# A helical minibinder against an archaeal NUDIX hydrolase

The starting design is an 84-residue minibinder that lays two helices against a NUDIX hydrolase from a Methanomicrobiales archaeon. Every structure and effect reported here rests on computational prediction, not measurement.

Target sequence: MIPGEVPMIPAARSRPVEYEARNILASGGYHASRFSGLCSPVNVVGFNTRDLLLVQVRRARKPPGSITEINARFRTDLDSLRKIGGPRYCRKELWLYNLQEGWRSFEVFPGGVMELPEPRTGGRWP

Starting design: MSEEEREREIRENDITASILIVALAQRVEVLQNSPNPAEYVQPTEELAEYLRKLAEYVSPEMRAKIMRAVEHAKKVAEEVKRAQ

Structure prediction before any mutation:
Amino acid sequence: MIPGEVPMIPAARSRPVEYEARNILASGGYHASRFSGLCSPVNVVGFNTRDLLLVQVRRARKPPGSITEINARFRTDLDSLRKIGGPRYCRKELWLYNLQEGWRSFEVFPGGVMELPEPRTGGRWP
Amino acid sequence: MSEEEREREIRENDITASILIVALAQRVEVLQNSPNPAEYVQPTEELAEYLRKLAEYVSPEMRAKIMRAVEHAKKVAEEVKRAQ
């Protein structure tokens, strides 16, 4: 085990829900693809005429709580996403899936995260 | 800047480039297949220009990939503009 480099919970085991996230974006009118690069901080790429979305997808086995807990629990993953560059209209998002609570989505900034009212579905839920 | 720092920056930029090349390819596909491609021209050109600038700070292999993707995107964007 490599302390400090491994998430406290292996949230990177998110591949099954990555397909669902891509499908949610697609059903909401985004052009979306999974990005399957090894060790990539981005799992789904989506865009429409206004936004380019770089989406990190994680599964949380226990319901995640506050913003503070999310920042601490996913700190390494969020920092890796923050390092990805892009044009000004590029937005970086963390989508968390929990079996009991479903999806929660967050816009990711250099200094924090802000929860979004819903995943980017173009106004439609799956 | 240390050699380690420079190599790390190149690795990070290669990751950015690999992701954004996929995004650029998606925009090009929309330009070629959408019934209303005009509104995607400027976002495509902006992404291509970002990648072109990034190409100076990536590995040589990634630079070649970027330049091919950018050239193709610019060609398709010009074709759409001519058809306006």

Helix 1 supplies most of the interface. At one end, binder E12 forms a salt bridge with target K83, and binder T16 hydrogen-bonds to the backbone of target G85. In the middle, binder I15, I19, V22 and A23 cover a nonpolar patch made of target F35, V42, L52 and I84. Farther along, binder Q26, R27 and V30 gather around F47 on the target's strands.

Helix 2 follows the target's loops. Binder E39 and Y40 lie by target T49, while binder E46, L47 and Y50 meet the stretch from target G86 to Y89. Each mutant is made from, and compared with, the best design so far, called the incumbent.

## Helix 2 and the edge of the interface

Against the target, the P43E mutant is predicted to perform worse than the incumbent. Binder P43, in helix 2, only grazes target T49 and Y89. The glutamate rests against Y89 and makes a backbone hydrogen bond to it, but binder E39 loses target T49 and binder Y40 loses target N48. The local gain may come at the cost of how the start of helix 2 sits.

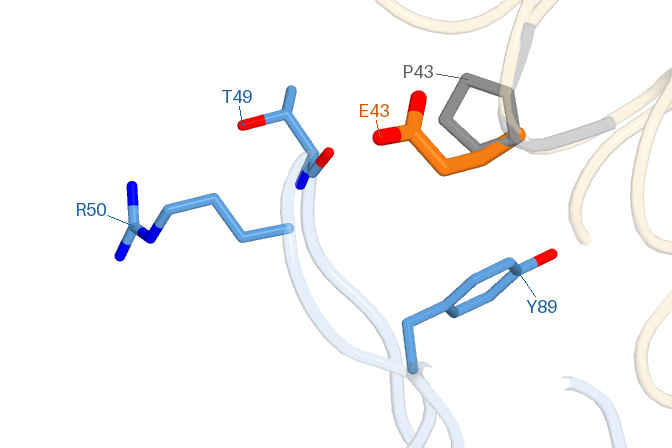
P43E near target T49, R50 and Y89, with the old side chain in gray, the new one in orange and target residues in blue. Each close-up shows one of several predicted models, with close polar atoms joined by dashes; some don't hold up in repeat predictions, and the text doesn't count them.

According to the prediction, the V30F mutant binds about as well as the incumbent. Valine and phenylalanine both lie against target H31 and F47, so the larger ring finds no new partner, and binder Q26 loses its contact with F47. This end of helix 1 seems to accept extra bulk without rewarding it. V30 stays.

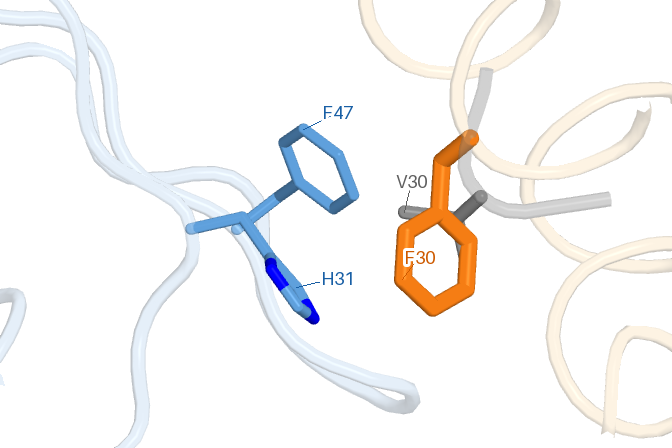
V30F beside target H31 and F47.

With Y50D, the modelled interaction suffers. Binder Y50 lays its ring over target G86 and P87 and hydrogen-bonds to the G86 backbone. Aspartate still touches P87 and finds a hydrogen bond to target Y89, but gives up G86. Binder L47 also comes off P87, although binder I19 gains target L54. A short, charged side chain is probably a poor substitute for a ring that can cover a glycine-proline surface.

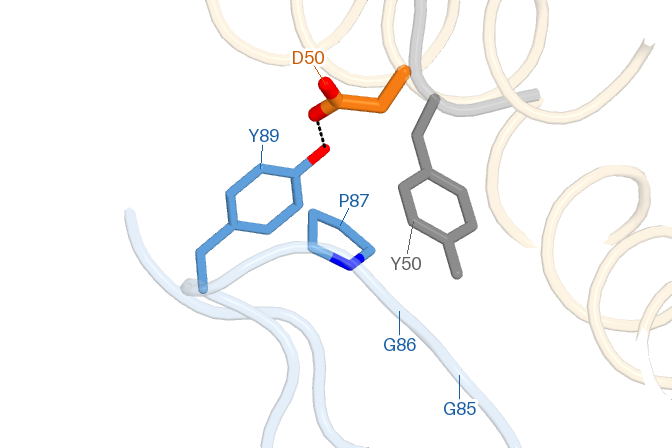
Y50D with target G85, G86, P87 and Y89.

## The middle of helix 1

The I19M mutant is predicted to bind far less tightly than the incumbent. Binder I19 sits among target F35, V42 and I84, at the center of the nonpolar patch. The mutant cannot be placed reliably on the target, so there are no new contacts to read. Since methionine is also hydrophobic, the likely issue is shape: a longer, flexible chain replaces a compact, branched one.

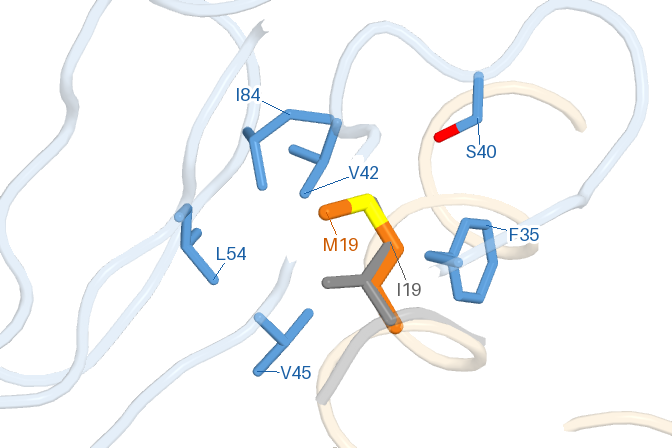
I19M laid onto the incumbent's pose, among target F35, V42, L54 and I84.

For Q26E, computed affinity is far lower than the incumbent's. Binder Q26 hydrogen-bonds to target S33 and leans on target F47, whereas the glutamate mutant has no trustworthy bound arrangement. The two side chains are nearly the same shape, which points to charge. A carboxylate would be costly to strip of water beside an aromatic ring.

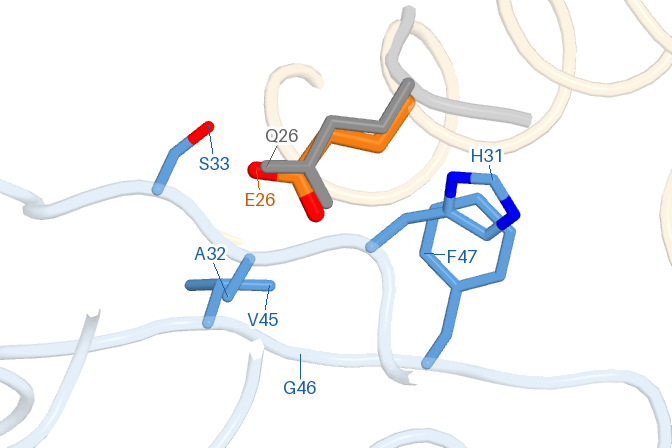
Q26E superimposed on the incumbent's pose, with target A32, S33, V45 and F47.

## Along the target's loops

If the binder takes on L47R and Y50L together, its engagement is expected to be severely impaired. In the incumbent both residues press on target P87, and the tyrosine also bonds to the target G86 backbone. The mutant's placement is uncertain. Adding a charge beside the proline and removing the ring and its hydroxyl could each do harm, and their shares cannot be separated.

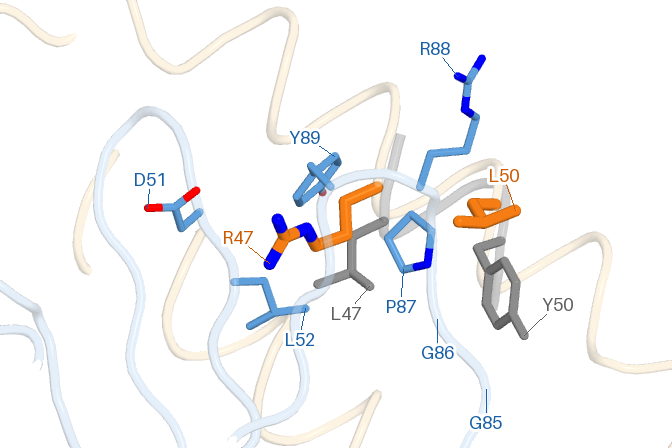
L47R and Y50L laid onto the incumbent's pose, near target L52, G86, P87 and Y89.

The mutant combining S18Y and Y50S performs far worse than the incumbent in the prediction. Binder S18 only brushes target F35, while binder Y50 holds target G86 and P87. No dependable complex emerges for the pair. Serine is probably too small to cover the loop as tyrosine does, but a bulky ring at binder position 18 may also contribute.

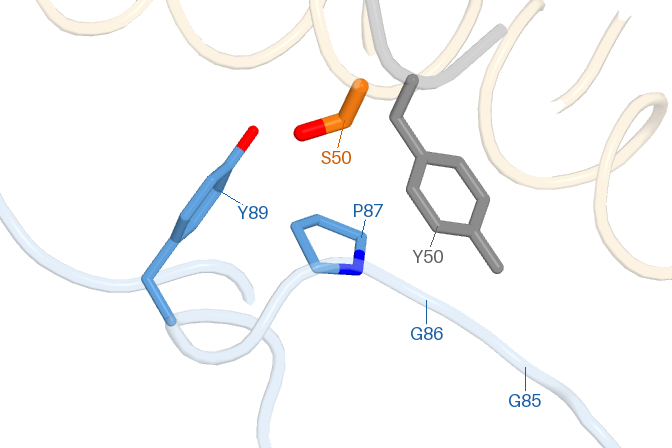
Y50S with target G85, G86, P87 and Y89.

By the prediction, E39H leaves binding much as it is in the incumbent. Binder E39 rests on target T49, and histidine keeps only a glancing contact there. Weakening that contact and dropping the negative charge make little difference, suggesting that this position bears little load. The mutation is not kept.

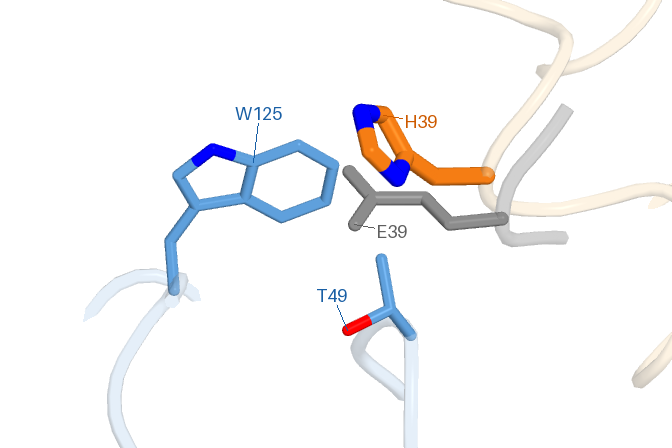
E39H near target T49 and W125.

The computed interaction suffers heavily with P43D. Like glutamate before it, aspartate replaces proline's light touch with packing and a backbone hydrogen bond to target Y89, and binder Y40 again loses target N48. This time binder T16 also loses its bond to the target G85 backbone. Both acids fare poorly, so either negative charge is unwelcome here or proline's rigidity helps seat the binder.

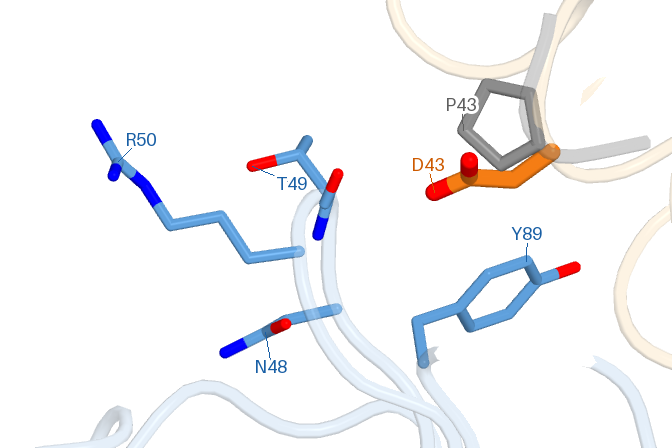
P43D with target N48, T49, R50 and Y89.

## Helix 1 across the strands and target F35

The Q26M mutant is predicted to bind more tightly than the incumbent, which until now is the starting design. Glutamine's hydrogen bond to target S33 disappears, and methionine instead lies across target A32, S33, V45 and F47. Taken with Q26E, this suggests that the strand surface values nonpolar coverage above a polar bond. Q26M is carried forward.

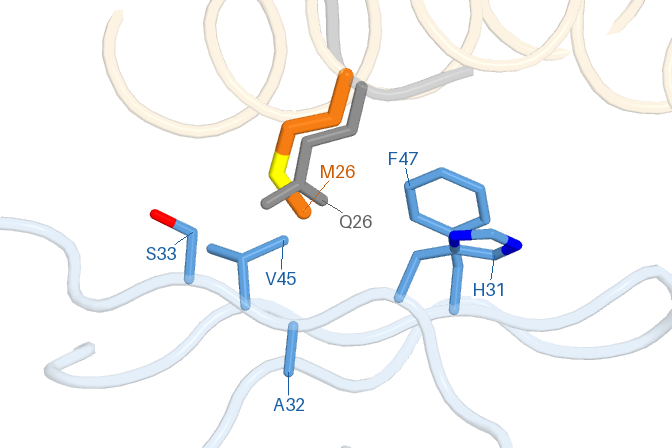
Q26M against target H31, A32, S33, V45 and F47.

With S18D and H72E added together, predicted affinity is higher than the incumbent's. Binder residue 18 only skims target F35 as either serine or aspartate, and binder residue 72, in helix 3, has no lasting target contact in either form. Binder E46 even loses target Y89, so the contacts do not explain the gain. Added negative charge might complement this arginine-rich target, but neither mutation can be credited alone. Both join the incumbent.

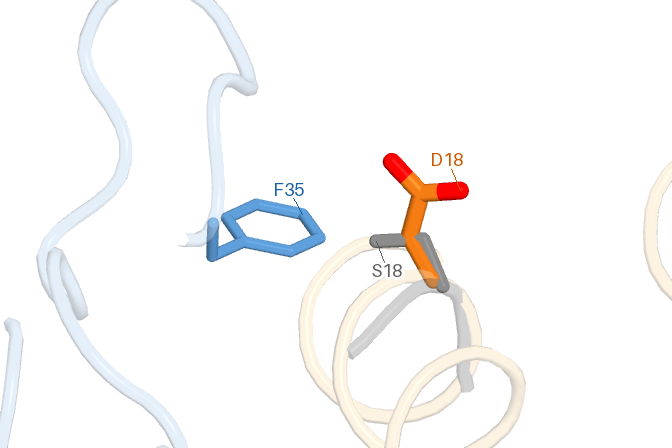
S18D beside target F35.

## Around target K83 to P87

If the binder takes on L20V and Y50W, its modelled engagement is greatly impaired. Binder L20 lightly touches target L52, L54 and G85 through P87, while the shorter valine makes no steady contact. Tryptophan covers target G85, G86 and P87 as tyrosine now does, but lacks the bond to the G86 backbone. Binder I15 also loses target P41. An aromatic ring alone may not suffice at position 50, though the valine could share the blame.

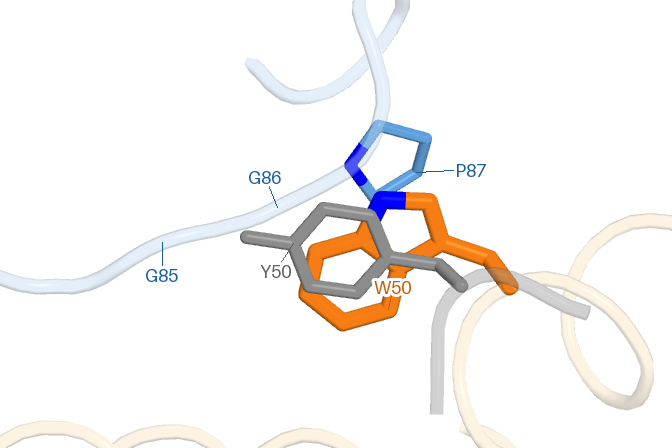
Y50W over target G85, G86 and P87.

Against the target, E12A is predicted to perform far worse than the incumbent. Binder E12 lies along target K83 and pairs with its positive charge. Alanine has no stable contact with the target, and no other contact changes. The simplest reading is that this salt bridge, with its accompanying packing, anchors one end of helix 1.

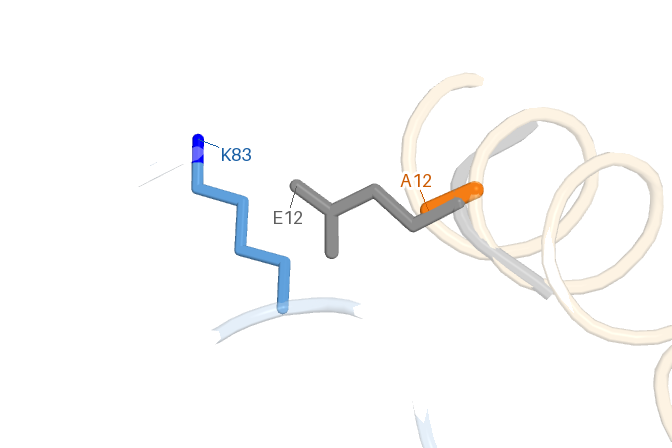
E12A opposite target K83.

## Between target F47 and Y89

According to the prediction, the R27H mutant binds better than the incumbent. Binder R27 rests against target F47; histidine keeps that contact and adds a hydrogen bond to target Y89. Binder P43 now packs against Y89 and makes a backbone hydrogen bond to it, and binder E46 gains target P87, although binder I15 loses target P41. The compact ring may hold Y89 where helix 2 can also reach it, with the binder's proline intact. R27H is carried forward.

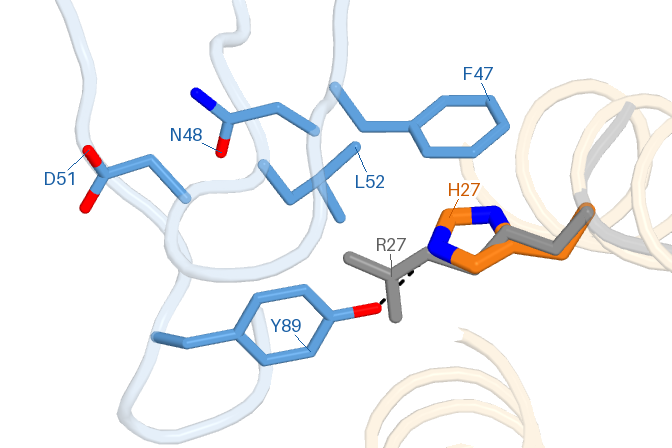
R27H among target F47, N48, L52 and Y89.

## Beside the backbone of target G85

The predicted interaction is essentially unaffected by L20Q with E46V. Binder position 20 trades packing against target L54 for a hydrogen bond to the target G85 backbone. Binder E46 touches target P87 and Y89 and bonds to the target R88 backbone, whereas valine keeps only Y89. Binder E12 also loses its packing against target K83. The new bond may offset these losses, or the lost contacts may matter little. The incumbent stays.

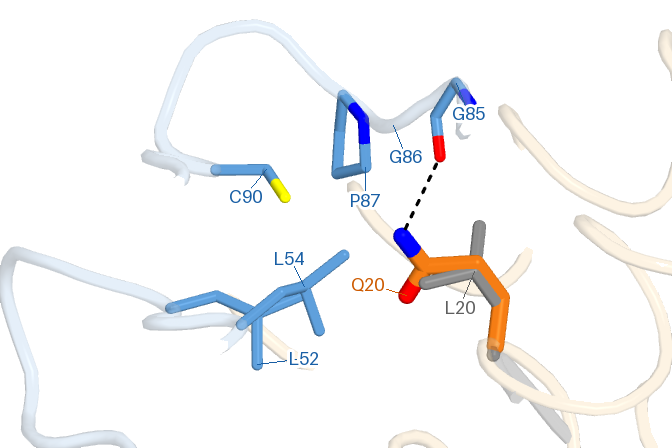
L20Q near target L52, L54, G85 and P87.

The mutant carrying T16N and L20Q is expected to bind about as tightly as the incumbent. Asparagine retains threonine's contact with target I84 and its bond to the target G85 backbone, but no longer packs against G85. Glutamine again exchanges target L54 for a G85 backbone bond, and binder I15 loses target I84. Amides seem to be tolerated here, perhaps because the loop backbone offers them partners. Neither mutation is kept.

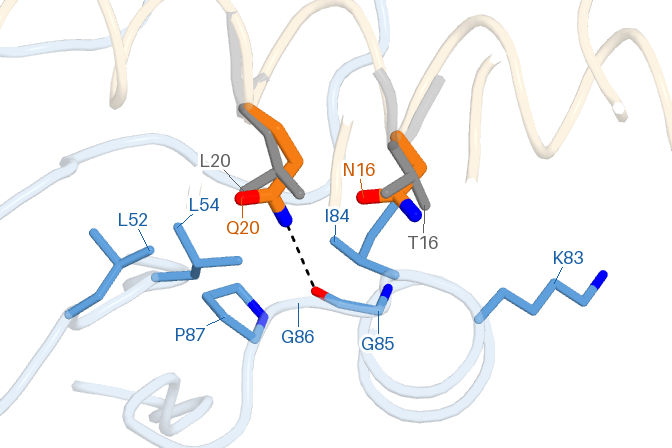
T16N and L20Q with target L54, I84, G85 and G86.

## The whole interface

The best design carries S18D, Q26M, R27H and H72E. It is predicted to bind far better than the starting design, and its interface is modelled with confidence.

Final design: MSEEEREREIRENDITADILIVALAMHVEVLQNSPNPAEYVQPTEELAEYLRKLAEYVSPEMRAKIMRAVEEAKKVAEEVKRAQ

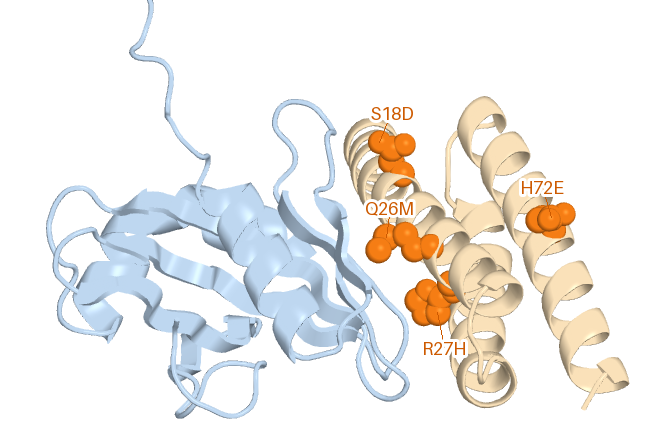
The final complex, with the target in pale blue, the binder in pale orange and the side chains that differ from the start as orange spheres.

The predictions favor a binder with a closely fitted nonpolar center and polar anchors around it. On helix 1, that means glutamate at 12 for target K83, branched isoleucine at 19 for target F35, V42 and I84, methionine at 26 across the strands, and histidine at 27 linking target F47 and Y89. On helix 2, they favor proline at 43 and tyrosine at 50, which both covers the target's glycine-proline loop and bonds to its backbone. Acidic residues at binder positions 18 and 72 help as a pair, for reasons the contacts do not show.

Binder positions 30 and 39 tolerate the replacements tried, as do 16, 20 and 46 in the pairings that include L20Q. The predictions argue against acids at binder positions 26, 43 and 50, methionine at 19, and removing the salt bridge at 12. Every mutant that replaces binder Y50 also fares worse, although only Y50D tests that position alone.